# Replacements in an antibody Fv designed against a Streptomyces GATA-type domain-containing protein

The target was a GATA-type domain-containing protein from Streptomyces.

Target sequence: MADDPAAPDARPVQIPARIHAVGPGWRGLLERLHEQIRAAFRGYRLLDLKEKLSGLRVYVEGPPGSGDRLRSLIAPAEEEAERTCEFCGAPGRIRTRDNWPGGWRKTVCDTCHSNWSTRRIMIVCGVVRGRG

Starting Fv, with each chain numbered sequentially: VH: QVQLQQSGPRLVRPSQTLSLTCAISGDSVTNSDYDWSWIRQSPSRGLEWLGRTDYYLQVYNDYAVSVKSRITVNPDTSRNQFTLQLNSVTPEDTALYYCARFDEARYAFDIWGQGTLVTVSS VL: QSALTQPASVSGSPGQSITISCTGTSSDIGGFDLVSWYQQHPDKAPKVLLYEVSKRPSGVSSRFSGSKSGNTASLTISGLQAEDQADYHCSSRGRGRKIVFGGGTKLTVL

The two are predicted to dock like this:
């Protein structure tokens, strides 16, 4: 039982386990955030990690009383994501997909904005995929 | 039709806590398409965003730096409302207080409450 | 201080066009295309006129238009009418999904 490789680890889910929920351009800032949170609260638990309306959203839980410290670590990473292309990690800004009714928004650099607007690239399970 | 109805006292003494309530009809405080905010207005500072509550898996709140140490915004899902608590008020907190719905897709306040003039005075 | 800068007042005559400026920084107006404008008549709550710099909600007159260049957004009201006399507020996304407002502009229709 203790040696069964299929037995689940009782440790909480953390950012590295879900880093593929967003584009690879945000991997670096998320890896840094993970190390910062782990240094403060080694056993923290990731509740959710996603992109919503071009913004990075990180939801975590730590021990009682940790909320203020956790927010102080997470907010700068979410701010960095606002300036970091989700596809490639180059400097970017929040932009609308050109030529698409309804106005989808994503944080993108100029090159990725062009490719994304023409549907040449997308993010699938944390990986940039082409369509052609 | 979505409406926001405010309630709460109009006079608060210095050092006390200002408490206001915003009741929501025609929408839900848990609707993930929207954030629910408090904004105040004074002649000297104009409109000032104070903070928001965003409900997803847990309550996620965000506050303006100027009031962060004194403010709490709480949703109340059972009554479909959200509240403002501002601690340790001074006469500088005298203002017209609004609750407002924030449309995240458009990044704008599309529905506003009627406003509550709160005077902080002894 | 960290608020967006608007002129305190502007005026115009019926039929004219006027423009209200809203100047911020690279951390708000310059960093995002997420500027909104609000009209506020005396003793009324603000009402959204524009969002995303230049888009109009349903029911808002095409006389209201918006633009942005660098760190400055502009609201233009063409064909000025008496009912346009009101306060006008700009707002922008700030860093960390914060929201910042301008100081407001009182428009007088002469």

Every structure and every effect on binding described here was predicted computationally, and none was measured.

## Heavy Y56D and light G31F

Heavy Y56 lay against target D48, K50 and Y59 and hydrogen-bonded to the first two, while light G31 only grazed target R93. The candidate carrying Y56D and G31F ranked far worse than the starting design, which remained the incumbent. It could not be placed reliably on the target, so no contacts were available to separate the two replacements.

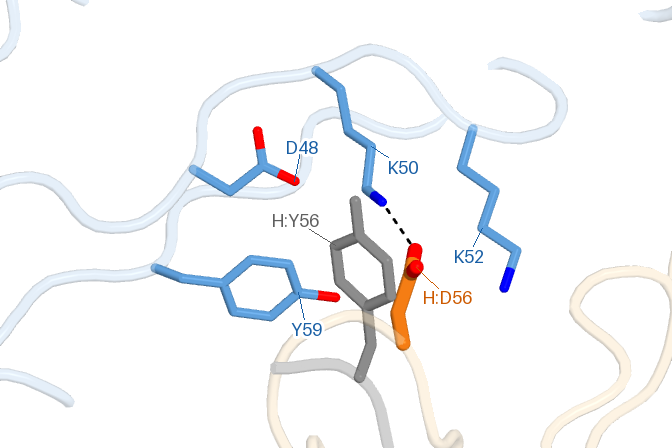
Heavy Y56D near target D48, K50, K52 and Y59, with the old side chain in gray, the new one in orange and target residues in blue. Each close-up shows one of several predicted models, with close polar atoms joined by dashes; the text follows the consensus of the predictions, so the two can differ.

## Light R95K and light R97Y

Light R95 rested on target E79, near the like-charged target R83. Light R97 lay against target R57 and made a backbone hydrogen bond to target E82. With lysine at 95 and tyrosine at 97, the design ranked far worse. Its binding geometry was uncertain, and neither replacement could be singled out.

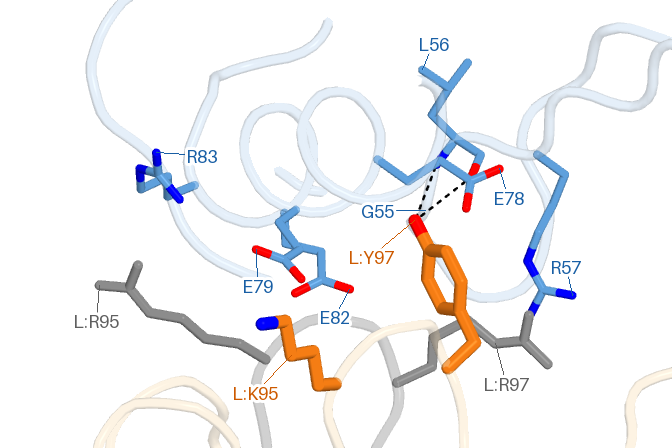
Light R95K and R97Y with target R57, E79, E82 and R83.

## Heavy L57V and light G31F

This candidate shortened heavy L57, which touched target L47 and D48, and put phenylalanine at light G31, beside target R93. It ranked far worse and had no dependable orientation. G31F had now appeared in two large setbacks, suggesting that this light-chain loop needed the small size or flexibility of glycine.

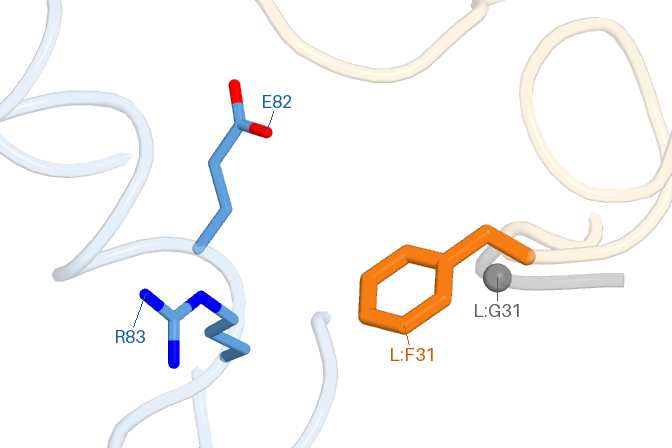
Light G31F with target E82 and R83.

## Heavy S32G and heavy N61M

The backbone of heavy S32 hydrogen-bonded to target K52, and heavy N61 brushed target R71. Replacing them with glycine and methionine gave a far worse ranking. The predicted complex was too uncertain to show why.

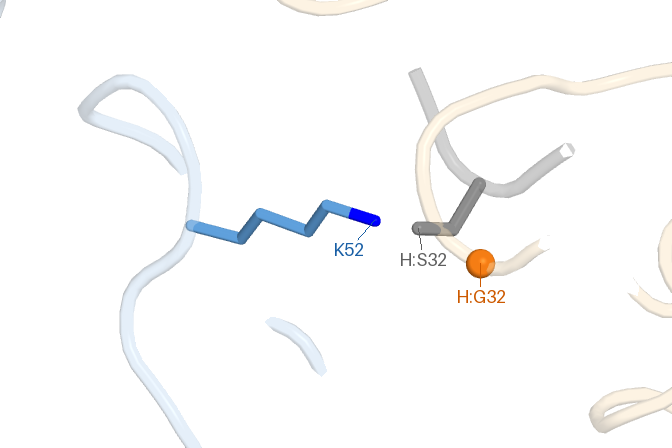
Heavy S32G with target K52.

## Heavy E104Y and light G94N

Heavy E104 formed a salt bridge with target R57 and a backbone hydrogen bond to target R105, whereas light G94 had no consistent target contact. Together, E104Y and G94N ranked far worse, leaving no trustworthy arrangement of the complex. Losing an acid beside basic residues may have mattered, as may losing a flexible loop glycine.

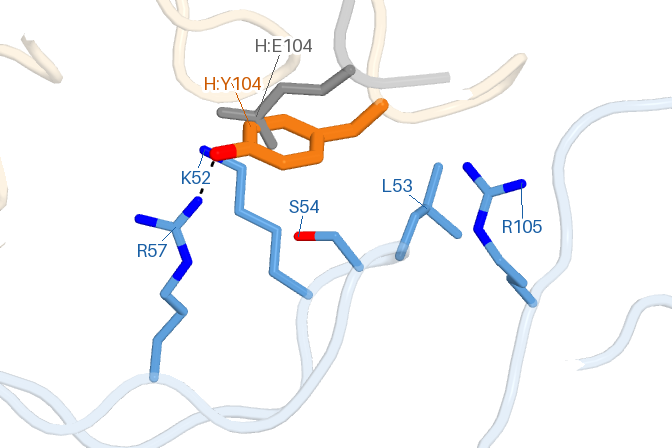
Heavy E104Y with target K52, L53, R57 and R105.

## Heavy A105W and light G96Y

Large aromatics replaced two small residues that made backbone hydrogen bonds, heavy A105 to target R105 and light G96 to target E82. The candidate ranked far worse. Its contacts could not be assigned, but either ring might have crowded a close approach of the backbone.

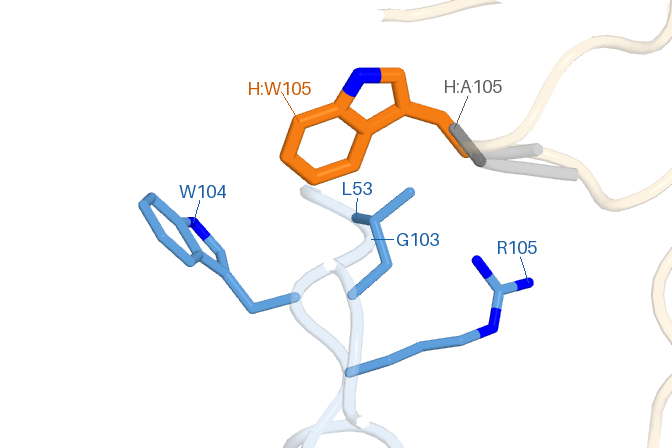
Heavy A105W with target L53, G103, W104 and R105.

## Light L34Y

Light L34, which leaned on target R105, became tyrosine. This single replacement ranked far worse, and the starting design stayed the incumbent. The larger side chain was apparently not accommodated in this sequence, although no reliable structure revealed the cause.

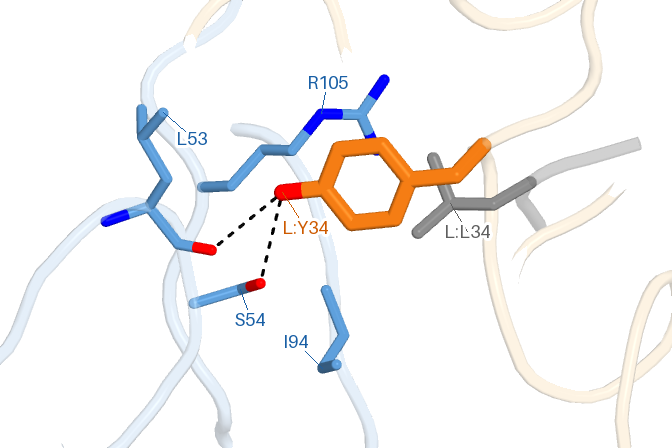
Light L34Y with target L53, S54, I94 and R105.

## Heavy Y60M and light R97I

Methionine replaced heavy Y60, which touched target Y59 and hydrogen-bonded to target E78. Isoleucine replaced light R97, the neighbor of target R57 and E82. The pair ranked far worse, with no settled placement. Both candidates that altered light R97 had fared badly, hinting that it mattered, but each carried a second replacement.

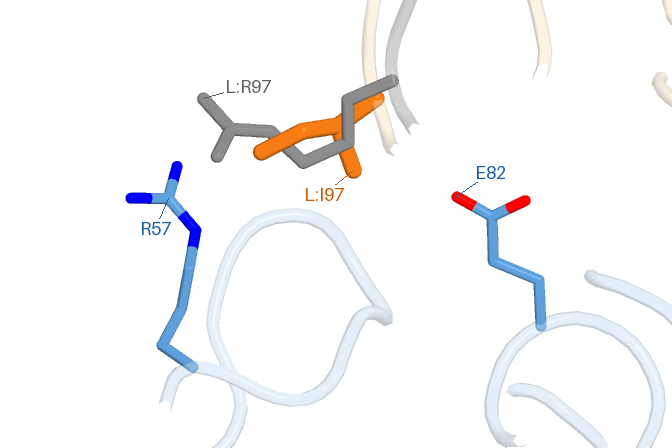
Light R97I with target R57 and E82.

## Heavy Y56D and heavy L57V

Here Y56D was combined with L57V. Between them, the original heavy-chain tyrosine and leucine covered target L47, D48, K50 and Y59. The candidate ranked better and became the incumbent.

Heavy D56 formed salt bridges with target K50 and K52, and both touched and hydrogen-bonded to target Y59. Heavy V57 kept contact with target L47 and D48 and reached Y59, as did heavy Q58. An acid plausibly suited the two lysines, although neither replacement was tested alone. Each had ranked far worse alongside light G31F, which further implicated that phenylalanine.

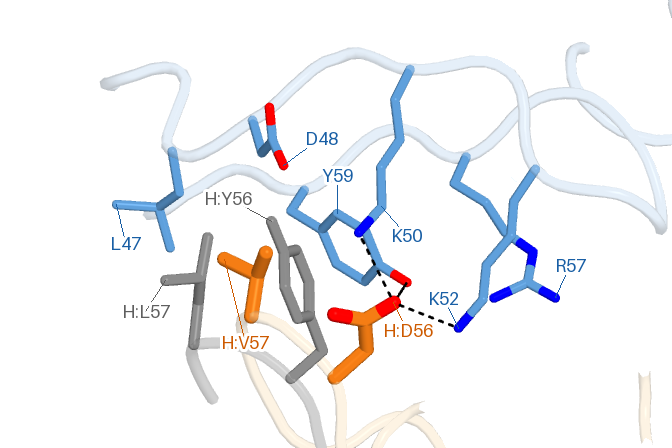
Heavy Y56D and L57V with target L47, D48, K50, K52 and Y59.

## Heavy Y60D

In the new incumbent, heavy Y60 lay against target Y59 and R71 and hydrogen-bonded to the backbone of target V58. With aspartate there, the design ranked about the same, and the replacement was not kept. Of those contacts, heavy D60 retained only target Y59, while light R97 gained contact with target R57. The tyrosine therefore seemed dispensable in this background.

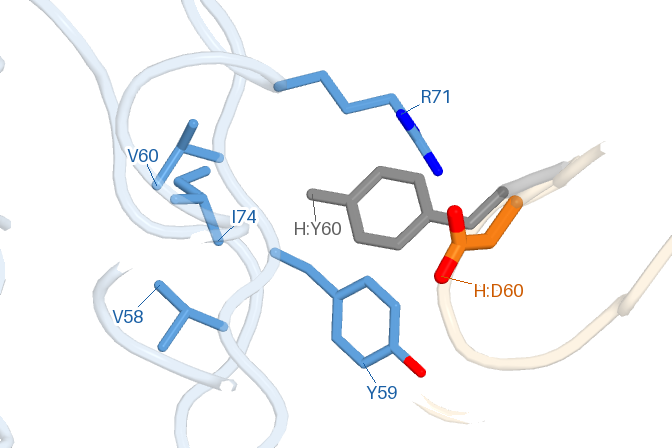
Heavy Y60D with target V58, Y59 and R71.

## Heavy V57Y and light D33N

Heavy V57 sat against target L47, D48 and Y59, and light D33 formed a salt bridge with target R93. Introducing tyrosine and asparagine, respectively, made the ranking far worse and the binding mode unclear. Excess bulk at heavy 57, the missing charge at light 33, or both could have been responsible.

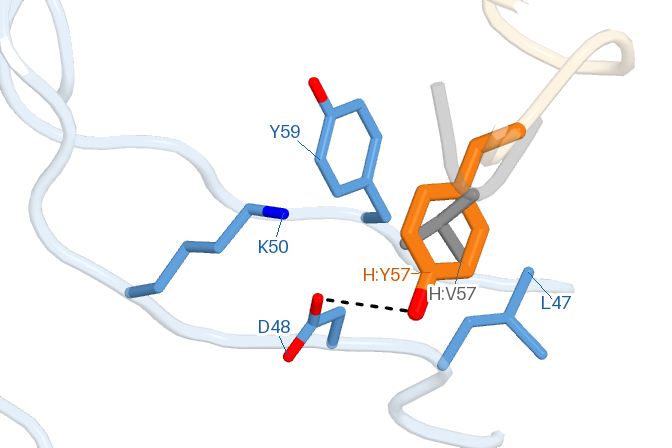
Heavy V57Y with target L47, D48, K50 and Y59.

## Heavy V57H and heavy Y60D

Histidine replaced heavy V57 on the patch formed by target L47, D48 and Y59, and aspartate replaced heavy Y60 beside target V58, Y59 and R71. This candidate ranked worse and was dropped.

Heavy D60 gained a salt bridge with target R71, but heavy H57 touched only target D48, and heavy Q58 lost its hydrogen bond to the backbone of target V60. Since Y60D alone had been neutral, histidine was the likelier cause, perhaps fitting the patch less well than compact, nonpolar valine.

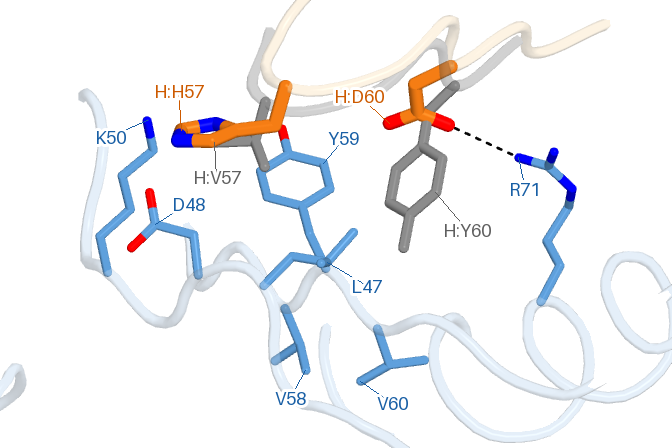
Heavy V57H and Y60D with target L47, D48, Y59, V60 and R71.

## Light R95F

Light R95 made only glancing contact with target E82 and R83 in the incumbent. Phenylalanine at this position ranked better and was carried forward with heavy D56 and V57. The ring settled against target E79, E82 and R83, and light R97 gained contact with target R57, though light R93 lost its contacts with target S54. Phenylalanine probably covered the aliphatic parts of the three helical side chains while removing a positive charge near target R83.

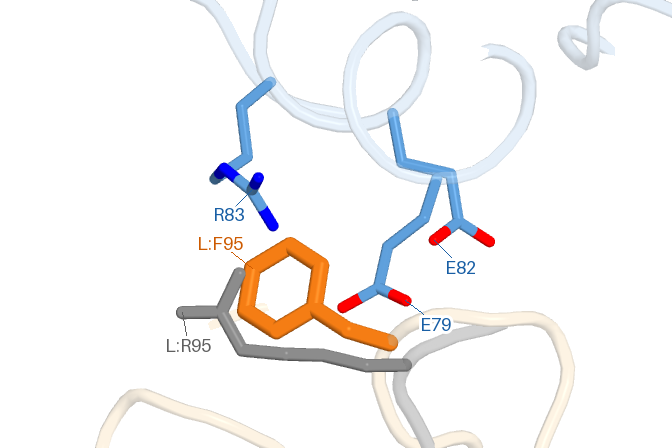
Light R95F with target E79, E82 and R83.

## Heavy Y34I

Heavy Y34, which had no persistent contact with the target, became isoleucine. The ranking was essentially unchanged, and the incumbent stood. Isoleucine did not engage the target either, which probably explained the lack of effect.

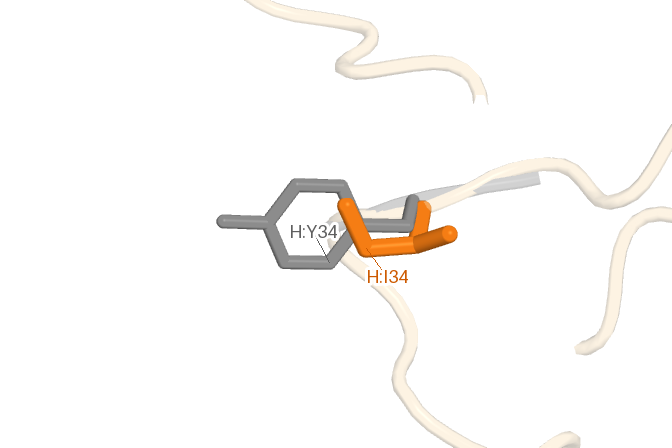
Heavy Y34I, with no target residue close enough to be drawn.

## Heavy A105E and light L34Y

Both original residues met target R105, heavy A105 through a backbone hydrogen bond and light L34 through packing. With A105E and L34Y together, the candidate ranked better and took over as the incumbent.

Light Y34 lay against target I94 and R105 and hydrogen-bonded to the arginine. Heavy E105 touched target L53 and lacked the former backbone bond, and heavy D54 lost its salt bridge with target R57. The tyrosine's contacts may have helped, yet L34Y alone had ranked far worse in the starting design. Its effect thus appeared to depend on A105E, the previously retained replacements, or both, and the contacts did not resolve which.

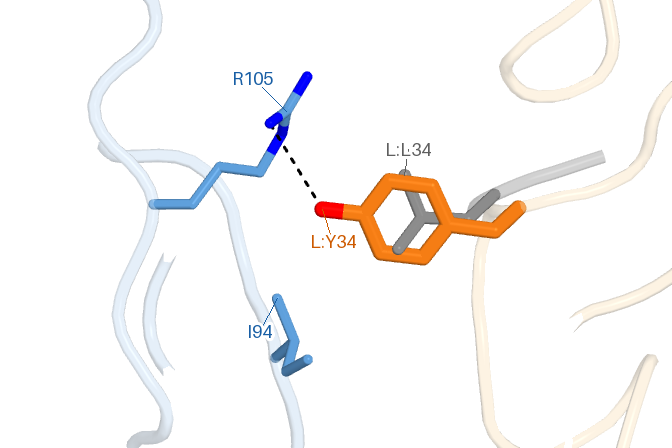
Light L34Y with target I94 and R105.

## Heavy Y56D, L57V and A105E with light L34Y and R95F

The best design carried these five replacements. It ranked far better than the start, and its interface was predicted with confidence.

Final sequence: VH: QVQLQQSGPRLVRPSQTLSLTCAISGDSVTNSDYDWSWIRQSPSRGLEWLGRTDYDVQVYNDYAVSVKSRITVNPDTSRNQFTLQLNSVTPEDTALYYCARFDEERYAFDIWGQGTLVTVSS VL: QSALTQPASVSGSPGQSITISCTGTSSDIGGFDYVSWYQQHPDKAPKVLLYEVSKRPSGVSSRFSGSKSGNTASLTISGLQAEDQADYHCSSRGFGRKIVFGGGTKLTVL

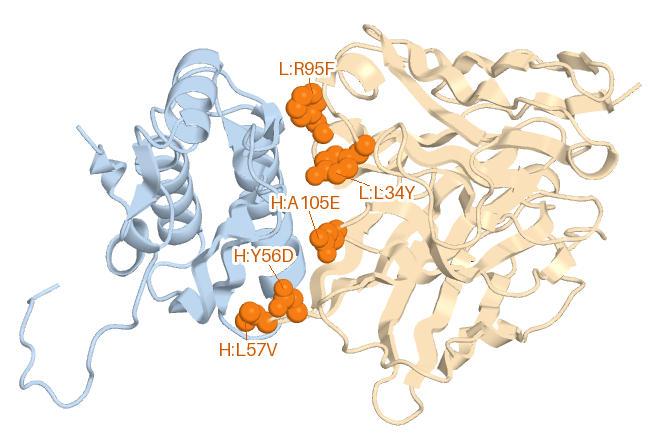
The whole final complex, with the target in pale blue, the binder in pale orange and the side chains that differ from the start as orange spheres.

## What the predictions favored against this target

The predictions favored acids facing the target's basic residues. In the best design, heavy D56 paired with target K50 and K52, heavy E104 with target K52, heavy D62 with target R71, light D33 with target R93, and light E52 with target R105. Target E82 was held by a salt bridge from light R93 and by backbone hydrogen bonds from light G96 and R97.

The preferred packing came from a compact aliphatic residue at heavy 57, against target L47 and Y59, and an aromatic ring at light 95, against the target helix bearing E79, E82 and R83. Tyrosine at light 34 was favored only in the company of heavy E105 and the other retained replacements. Heavy 34 tolerated isoleucine, and heavy 60 tolerated aspartate.

The rankings argued against phenylalanine at light 31, histidine at heavy 57 and light L34Y on its own. Less certainly, because these changes came only in pairs, they also discouraged replacing light R97, removing the acids at heavy 104 or light 33, and placing large aromatics at heavy 57, heavy 105 or light 96.